# Nanobody mutations against the NADH dehydrogenase 24 kDa subunit

Target, the respiratory-chain NADH dehydrogenase 24 kDa subunit from Bacillota (possibly one domain of it): MDILVCIGSSCHLKGSRLVIQRLDELIKEKGLEQKLTLKGSFCMGQCANDGIAVKCQDQVYNLKPEGVDEFFENTILTKI

Starting nanobody: QVQLQESGGGLVQAGGSLRLSCAVSGISVSRAMMYWYRQAPGKQRELVAIILPRGDPEYADSAKGRFTISRDNTKNTVYLQMDNLKPEDTAVYYCNAFRGYNDYWGQGTQVTVSS

Here is the predicted structure of the unmutated complex.
């Protein structure tokens, strides 16, 4: 299952790489490297939102770095 | 103690090619988020390409189809192959690594594309 995180200059300033790094850590901690693929995406059309855009299974979520653990547990793990 | 050293910049004619290198010491490029940025005179620094530890490369629209980011884990080096260069690609190109919540930058290498 693909998890796409918005990248680009605006998302970089909002902390997209903190979101990516925490997702990567959680995937490794849970042993899910073969089930989950973490990708960057430049243009998701969400640059004006307050959070970092994350797309999974055609659904778009807006996350702050501190919300990644809850998102992983309540959204990502329920889809696999 | 972490160091990033860019090389391979220079003057090239439009339509030409250059390969930039970023030699890294102190961290492993296989475990870092590796970026190429560029900054033209009077403009903000912009992200050109990224390669994640376990992901495929991604590119800005301005680079897509012309630039290729790659890494050689044996040499601990990241590359940016730039093909079909245009005058608007003229900029200082920076290598950037993000690892362990730390941010590391190279000094930059100048790329100049003549028309």
């Amino acid at each position: 299952m693909d998890i796409l995180v918005c990248i680009g200059s605006s998302c970089h300033l909002k902390g997209s790489r903190l979101v990516i790094q925490r997702l990567d850590e959680l995937i490794k901690e849970k042993g899910l490297e073969q089930k989950l693929t973490l990708k960057g995406s430049f243009c998701m059309g969400q640059c004006a939102n307050d959070g970092i855009a994350v797309k999974c299974q055609d659904q778009v979520y807006n996350l702050k770095p501190e919300g990644v653990d809850e998102f992983f547990e309540n959204t990502i793990l329920t889809k696999i | 103690q972490v160091q990033l050293q860019e090389s391979g910049g220079g003057l090239v004619q439009a339509g030409g090619s250059l390969r930039l290198s970023c030699a890294v010491s102190g961290i492993s490029v296989s475990r870092a988020m590796m970026y190429w940025y560029r900054q033209a005179p009077g403009k903000q620094r912009e992200l050109v390409a990224i390669i994640l530890p376990r992901g495929d490369p991604e590119y800005a629209d301005s680079a897509k189809g012309r630039f290729t980011i790659s890494r050689d884990n044996t040499k601990n080096t990241v590359y940016l192959q730039m093909d079909n260069l245009k005058p608007e690609d003229t900029a200082v190109y920076y290598c950037n690594a993000f690892r362990g919540y730390n941010d590391y930058w190279g000094q930059g290498t100048q790329v100049t594309v003549s028309s």

The site on the target spanned a helix face (Arg17, Leu18, Ile20, Gln21, Asp24), a strand (Leu36 to Ser41) and loop residues including Ile7 and Phe42. All structures and outcomes here are model predictions, untested by experiment. Numbering is sequential along each chain, rather than by an antibody scheme. Mutated residues always belong to the binder, and the residues they touch to the target.

## The helix face and its surroundings

The first design changed Met33 to Gln, Asp56 to Thr and Gly100 to Arg. Met33 had rested against Arg17, Ile20 and Gln21, while Asp56 grazed Lys39 and Gly100 grazed Gln21. The predicted grip tightened, and this became the current lead. Gln33 hydrogen-bonded to the Arg17 backbone, the Arg100 backbone bonded to Gln21, and Thr56 stayed peripheral. The new bonds plausibly helped, though no mutation could be credited individually.

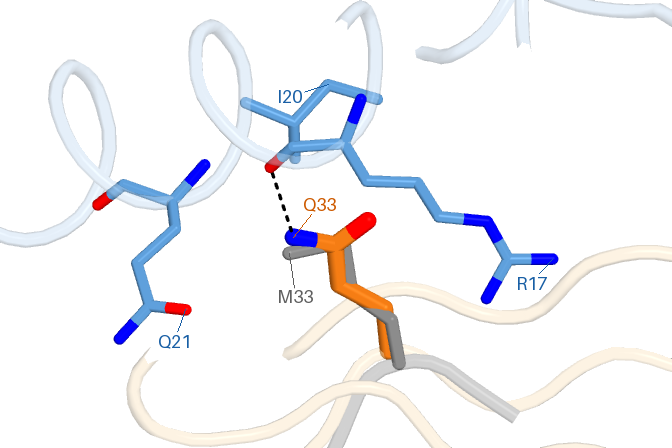
Met33 to Gln beside target Arg17, Ile20 and Gln21, with the old side chain gray, the new one orange and target residues blue. These views use one predicted model apiece and draw its polar contacts as dashes; the text counts only contacts that most of the models share.

Next came Gln33 to Phe, at that backbone bond, and Glu58 to Tyr, which replaced a contact with Phe42. Versus the current lead, this was probably a far weaker binder. It could not be placed reliably on the target. Phe cannot make glutamine's hydrogen bond, and either ring may have crowded the interface.

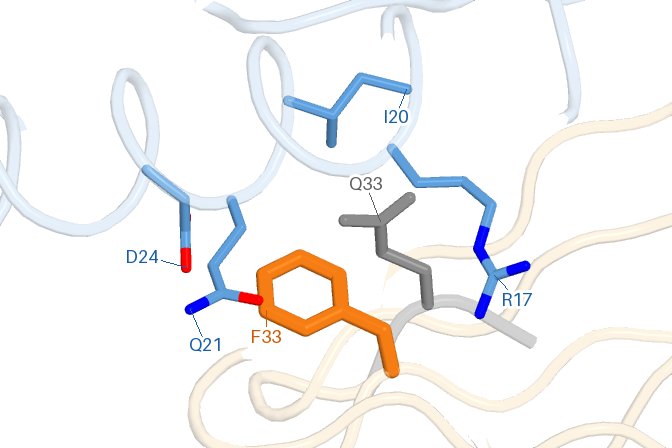
Gln33 to Phe near target Arg17, Ile20, Gln21 and Asp24.

Another design combined Gln33 to Trp, Ile50 to Phe and Tyr101 to Ile, at positions touching Arg17 and Ile20, Ile7, and Leu18, respectively. Its modelled grip was looser than before. Trp33 lay against Ile20, Gln21 and Asp24 without the Arg17 bond, Phe50 reached Gly40 and Phe42, and the Ile101 backbone bonded to Gln21. Binder Leu52 lost Ile20 and binder Phe98 lost Leu18, suggesting that the added bulk displaced existing contacts.

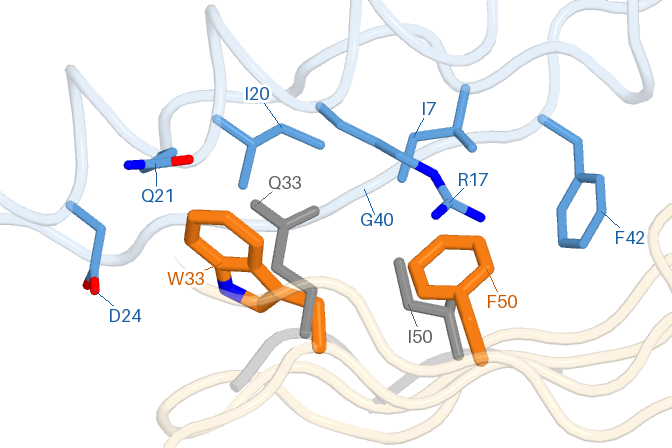
Gln33 to Trp and Ile50 to Phe among target Ile7, Arg17, Ile20, Gln21, Asp24 and Phe42.

Tyr35 to Leu and Phe98 to Leu replaced two rings lying against Arg17, the second also covering Leu18. With these introduced, predicted affinity fell. Both leucines still met Arg17, but the Leu18 contact and binder Arg100's bond to Gln21 disappeared. Flat rings may cover this surface better than branched side chains.

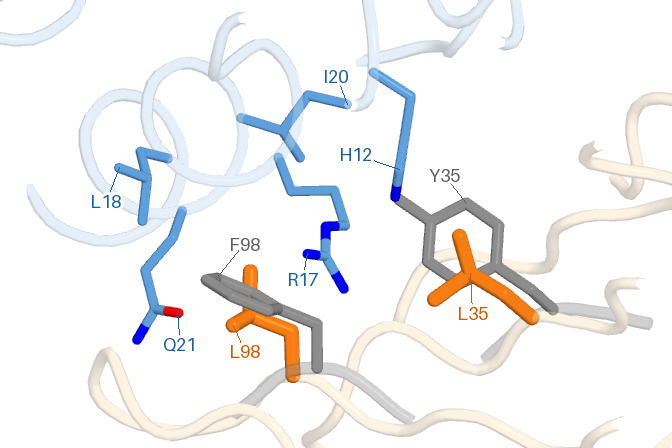
Tyr35 to Leu and Phe98 to Leu near target Arg17, Leu18 and Gln21.

Tyr101 to Gly, on its own, removed a ring that touched Leu18. The computed grip neither tightened nor loosened, so the lead stayed. The Gly101 backbone bonded to Gln21 and binder Ile50 gained Phe42, perhaps offsetting the lost ring.

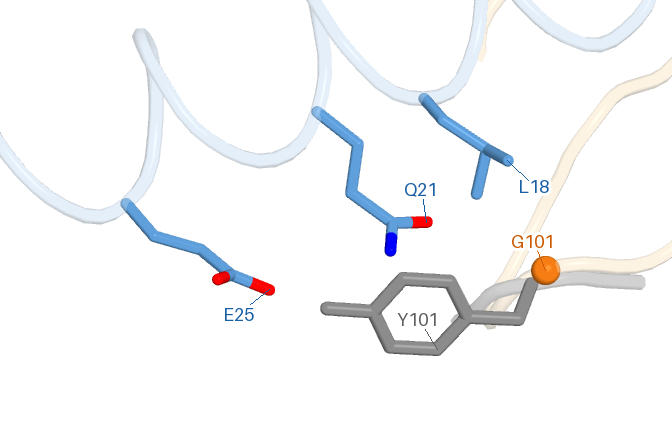
Tyr101 to Gly beside target Leu18, Gln21 and Glu25.

## The CDR loops across the helix and hydrophobic patch

Tyr101 to Gly was then paired with Ile50 to Val, shortening a side chain that leaned on Ile7. This was probably a stronger binder than the current lead, and replaced it. Val50 kept Ile7, Gly101 again bonded to Gln21, and binder Arg54 gained a bond to the Asp24 backbone. Since Gly101 alone had been neutral, valine likely made the difference, perhaps by letting CDR2 settle closer.

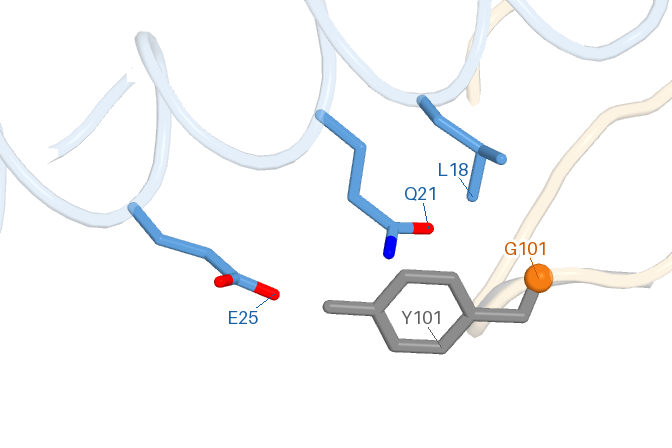
Tyr101 to Gly with target Leu18, Gln21 and Glu25.

Leu52 to Pro came with Tyr59 to Leu. Leu52 had sat against Ile20 and Lys39, whereas Tyr59 only brushed Phe42. The variant's predicted grip was far looser, and no dependable binding arrangement emerged. Proline shortens the side chain and constrains the backbone, making it the likelier cause, though this was not isolated.

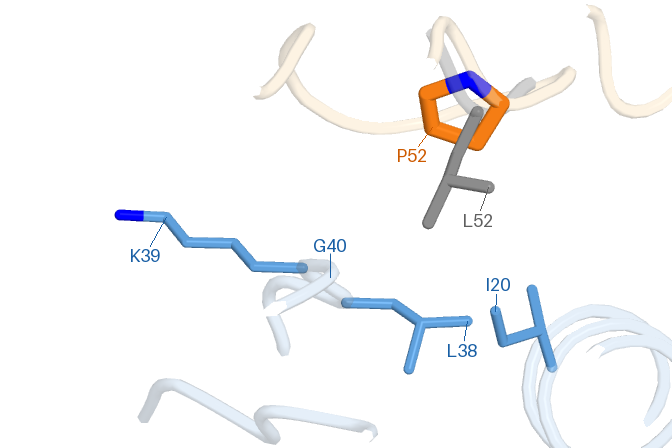
Leu52 to Pro near target Ile20, Leu38, Lys39 and Gly40.

Pro53 to Leu and Asp103 to Ser altered a marginal contact with Asp24 and a salt bridge with Arg17. With both introduced, modelled affinity dropped. Leu53 settled against Asp24 and Ser103 hydrogen-bonded to Arg17. A neutral hydroxyl was probably a poor substitute for the charge pair.

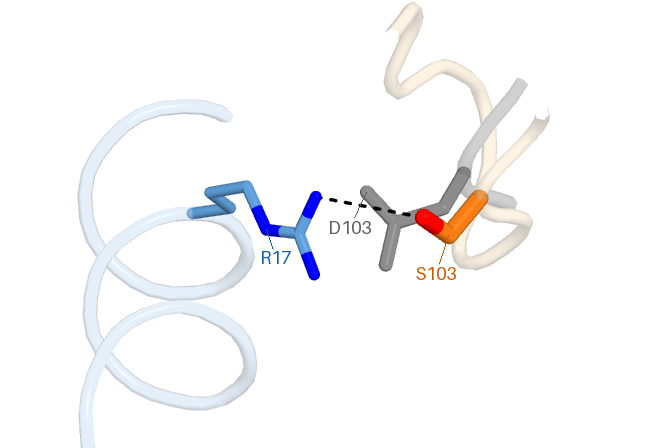
Asp103 to Ser opposite target Arg17.

Phe98 to Tyr added a hydroxyl to the ring touching Arg17, Leu18 and Gln21. The predicted grip loosened. Tyr98 kept those partners and binder Tyr37 gained Leu13, so the contacts did not explain the loss. Burying an unpartnered hydroxyl is one possibility.

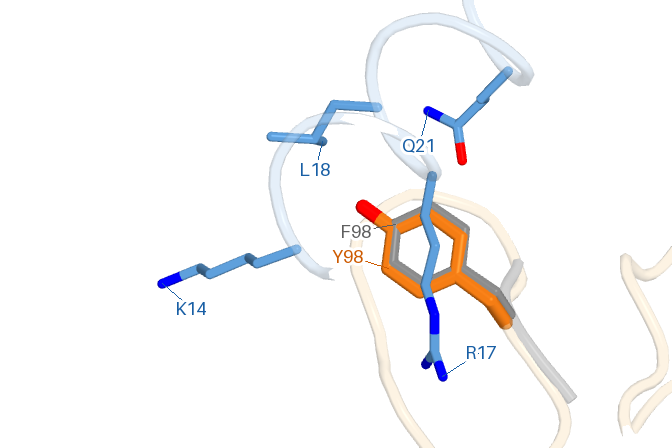
Phe98 to Tyr among target Lys14, Arg17, Leu18 and Gln21.

The next design carried Arg31 to Gln and Gly101 to Gln. Arg31 had been near the similarly charged Lys28, and Gly101 bonded to Gln21. It was probably as good a binder as the current lead, which was retained. Gln31 made no lasting contact, while Gln101 kept the backbone bond and added Leu18. Binder Arg54 now approached Lys28, possibly trading one repulsion for another.

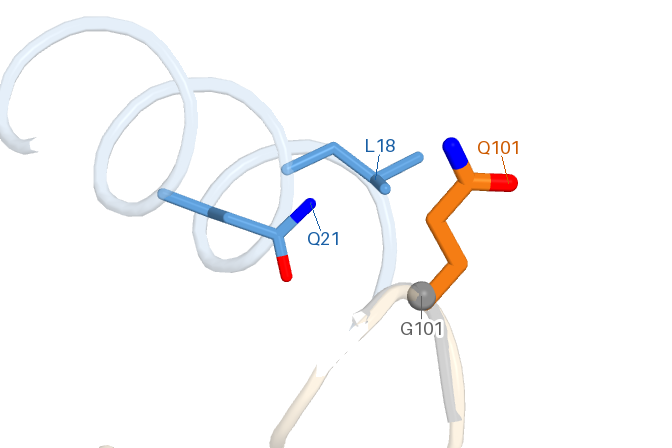
Gly101 to Gln beside target Leu18 and Gln21.

Tyr35 to Arg and Asp103 to Thr changed both a ring against Arg17 and the salt bridge to it. The computed grip was looser than before. Arg35 still touched Arg17 and Thr103 hydrogen-bonded to it, but binder Tyr37 lost its own bond there, and binder Leu47 and Val50 left Ile7. Making Arg17's surroundings more positive was probably unfavorable.

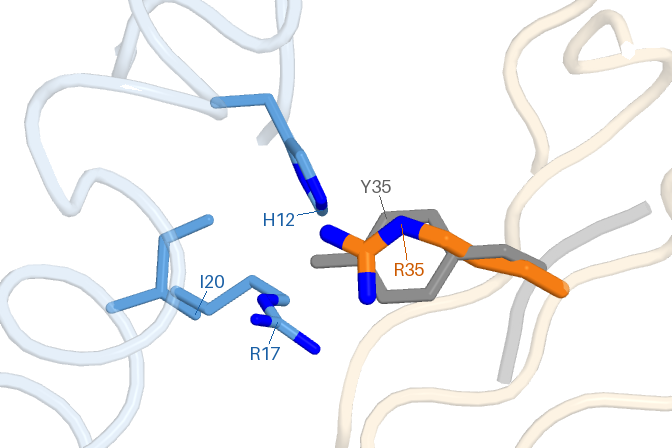
Tyr35 to Arg near target His12, Arg17 and Ile20.

Arg31 to Ile, near Lys28, was combined with Val50 to Ile, against Ile7. Predicted affinity fell. Ile31 found no steady partner, Ile50 added Phe42, and binder Arg54 lost its Asp24 backbone bond and moved beside Lys28. This fitted a preference for valine at 50, although Ile31 may have contributed.

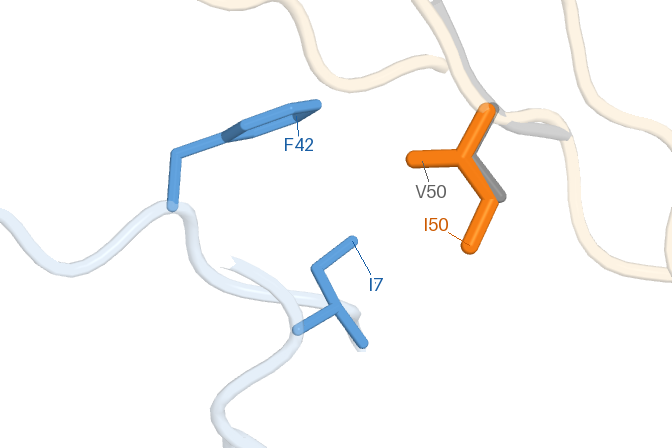
Val50 to Ile beside target Ile7 and Phe42.

## CDR2, the strand and the Arg17 salt bridge

Arg54 to Gln replaced a residue that touched target Glu33 and held Asp24 by a salt bridge and a backbone bond. The modelled grip was essentially unchanged, and the lead stayed. Gln54 only skimmed Asp24, Ile27 and the strand from Leu36 to Leu38, suggesting that arginine's contacts had offered little net benefit.

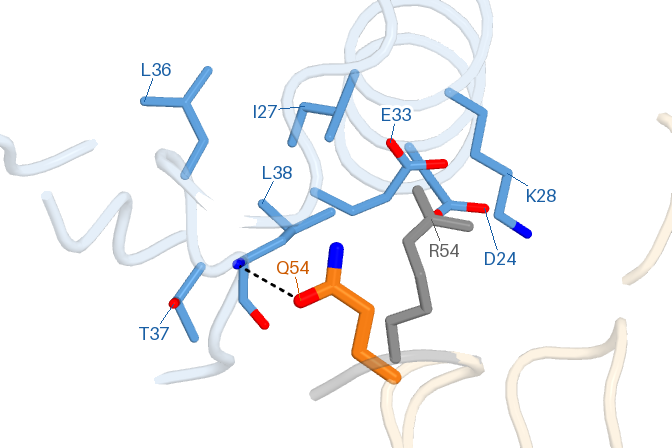
Arg54 to Gln near target Asp24, Glu33, Leu36 and Leu38.

Pro53 to Val and Pro57 to Thr followed. Pro53 had grazed Asp24, and Pro57 had no regular partner. This was probably the stronger binder, and became the current lead. Neither new residue added contacts, but binder Thr56 bonded to the Leu38 backbone and rested on Lys39, and binder Glu58 reached Ile7. Meanwhile, binder Val50 left Ile7 and Arg54 released Asp24. Removing the prolines may have freed CDR2 to lie along the strand.

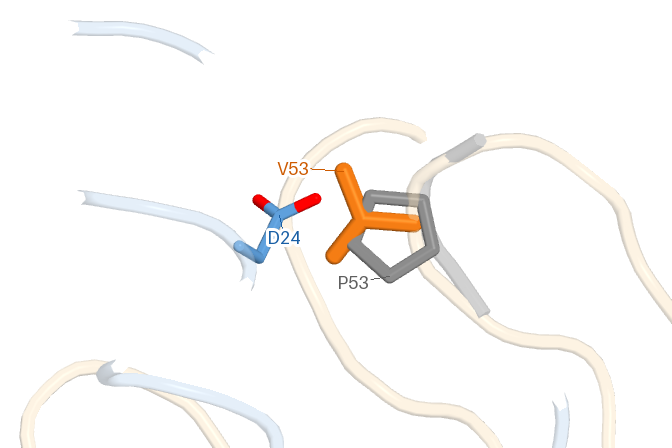
Pro53 to Val beside target Asp24.

Tyr59 to Phe took the hydroxyl off a ring that brushed Phe42. The predicted grip was no tighter or looser, and the mutation was not kept. Phe59 remained just as peripheral, so the hydroxyl apparently mattered little.

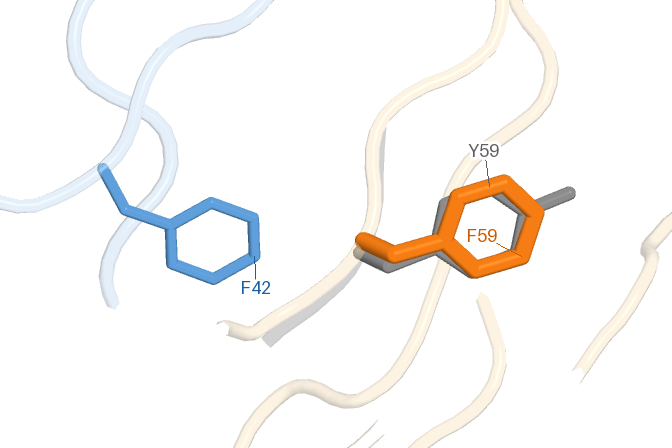
Tyr59 to Phe near target Phe42.

Tyr59 to Phe was then joined by Asp103 to Arg, at the salt bridge with Arg17. Computed affinity fell sharply, and the binder's placement became uncertain. Because Phe59 alone had been neutral, the charge reversal was the likely cause, turning attraction to Arg17 into repulsion.

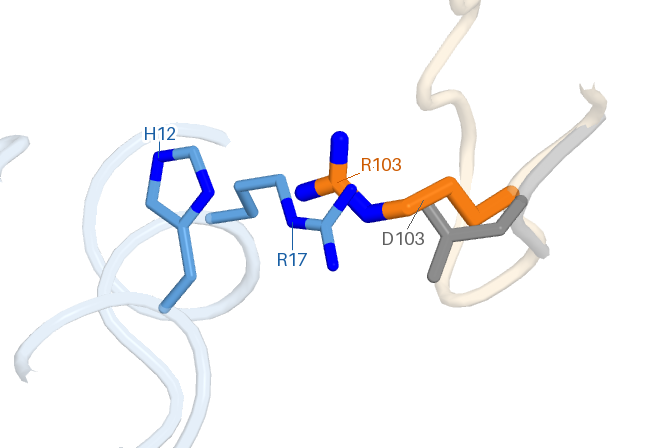
Asp103 to Arg near target His12 and Arg17, with the variant laid onto the earlier design's pose.

Arg54 to Gln was tried again in the current lead, where the arginine touched only target Glu33. The predicted grip tightened, and the mutation was kept. Gln54 hydrogen-bonded to the backbone of Leu36 and Leu38, while binder Leu52 gained Leu38 and Val53 settled against Asp24. The proline replacements had probably brought the strand within reach of the amide, which would explain why the same mutation had been neutral earlier.

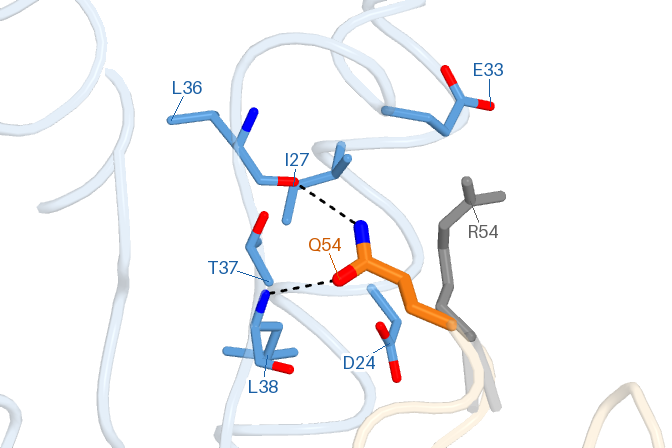
Arg54 to Gln among target Asp24, Glu33, Leu36, Thr37 and Leu38.

## What the target wants

That last design was the best overall, predicted to bind far better than the start and with a confidently modelled interface. It carried the new residues Gln33, Val50, Val53, Gln54, Thr56, Thr57, Arg100 and Gly101.

Final nanobody: QVQLQESGGGLVQAGGSLRLSCAVSGISVSRAQMYWYRQAPGKQRELVAVILVQGTTEYADSAKGRFTISRDNTKNTVYLQMDNLKPEDTAVYYCNAFRRGNDYWGQGTQVTVSS

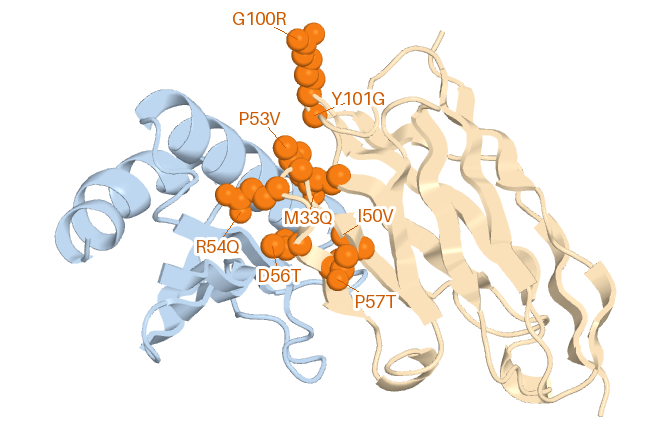
The final complex, with the target pale blue, the binder pale orange and side chains that differ from the start as orange spheres.

The predictions favor a binder that surrounds target Arg17, with a negative Asp103, hydrogen bonds from Gln33, Tyr37 and Asn96, and the rings of Tyr35 and Phe98. Target Gln21 takes backbone bonds from binder positions 100 and 101, and the side chain at 101 appears forgiving.

Along the strand, they favor a CDR2 without prolines at 53 and 57, with neutral polar Gln54 and Thr56 bonding to the target backbone and hydrophobic Leu52 against target Ile20 and Leu38. Binder Leu47, Glu58 and Ala60 cover the patch around target Ile7 and Phe42, with a small valine preferred at binder position 50.

The clearest things to avoid are a positive charge at 103 and tyrosine at 98. Neutral residues at 103, large rings at 33, 50 or 58, leucine at 35 or 98, arginine at 35 and proline at 52 also fared poorly in the predictions, though only in designs that carried other mutations too.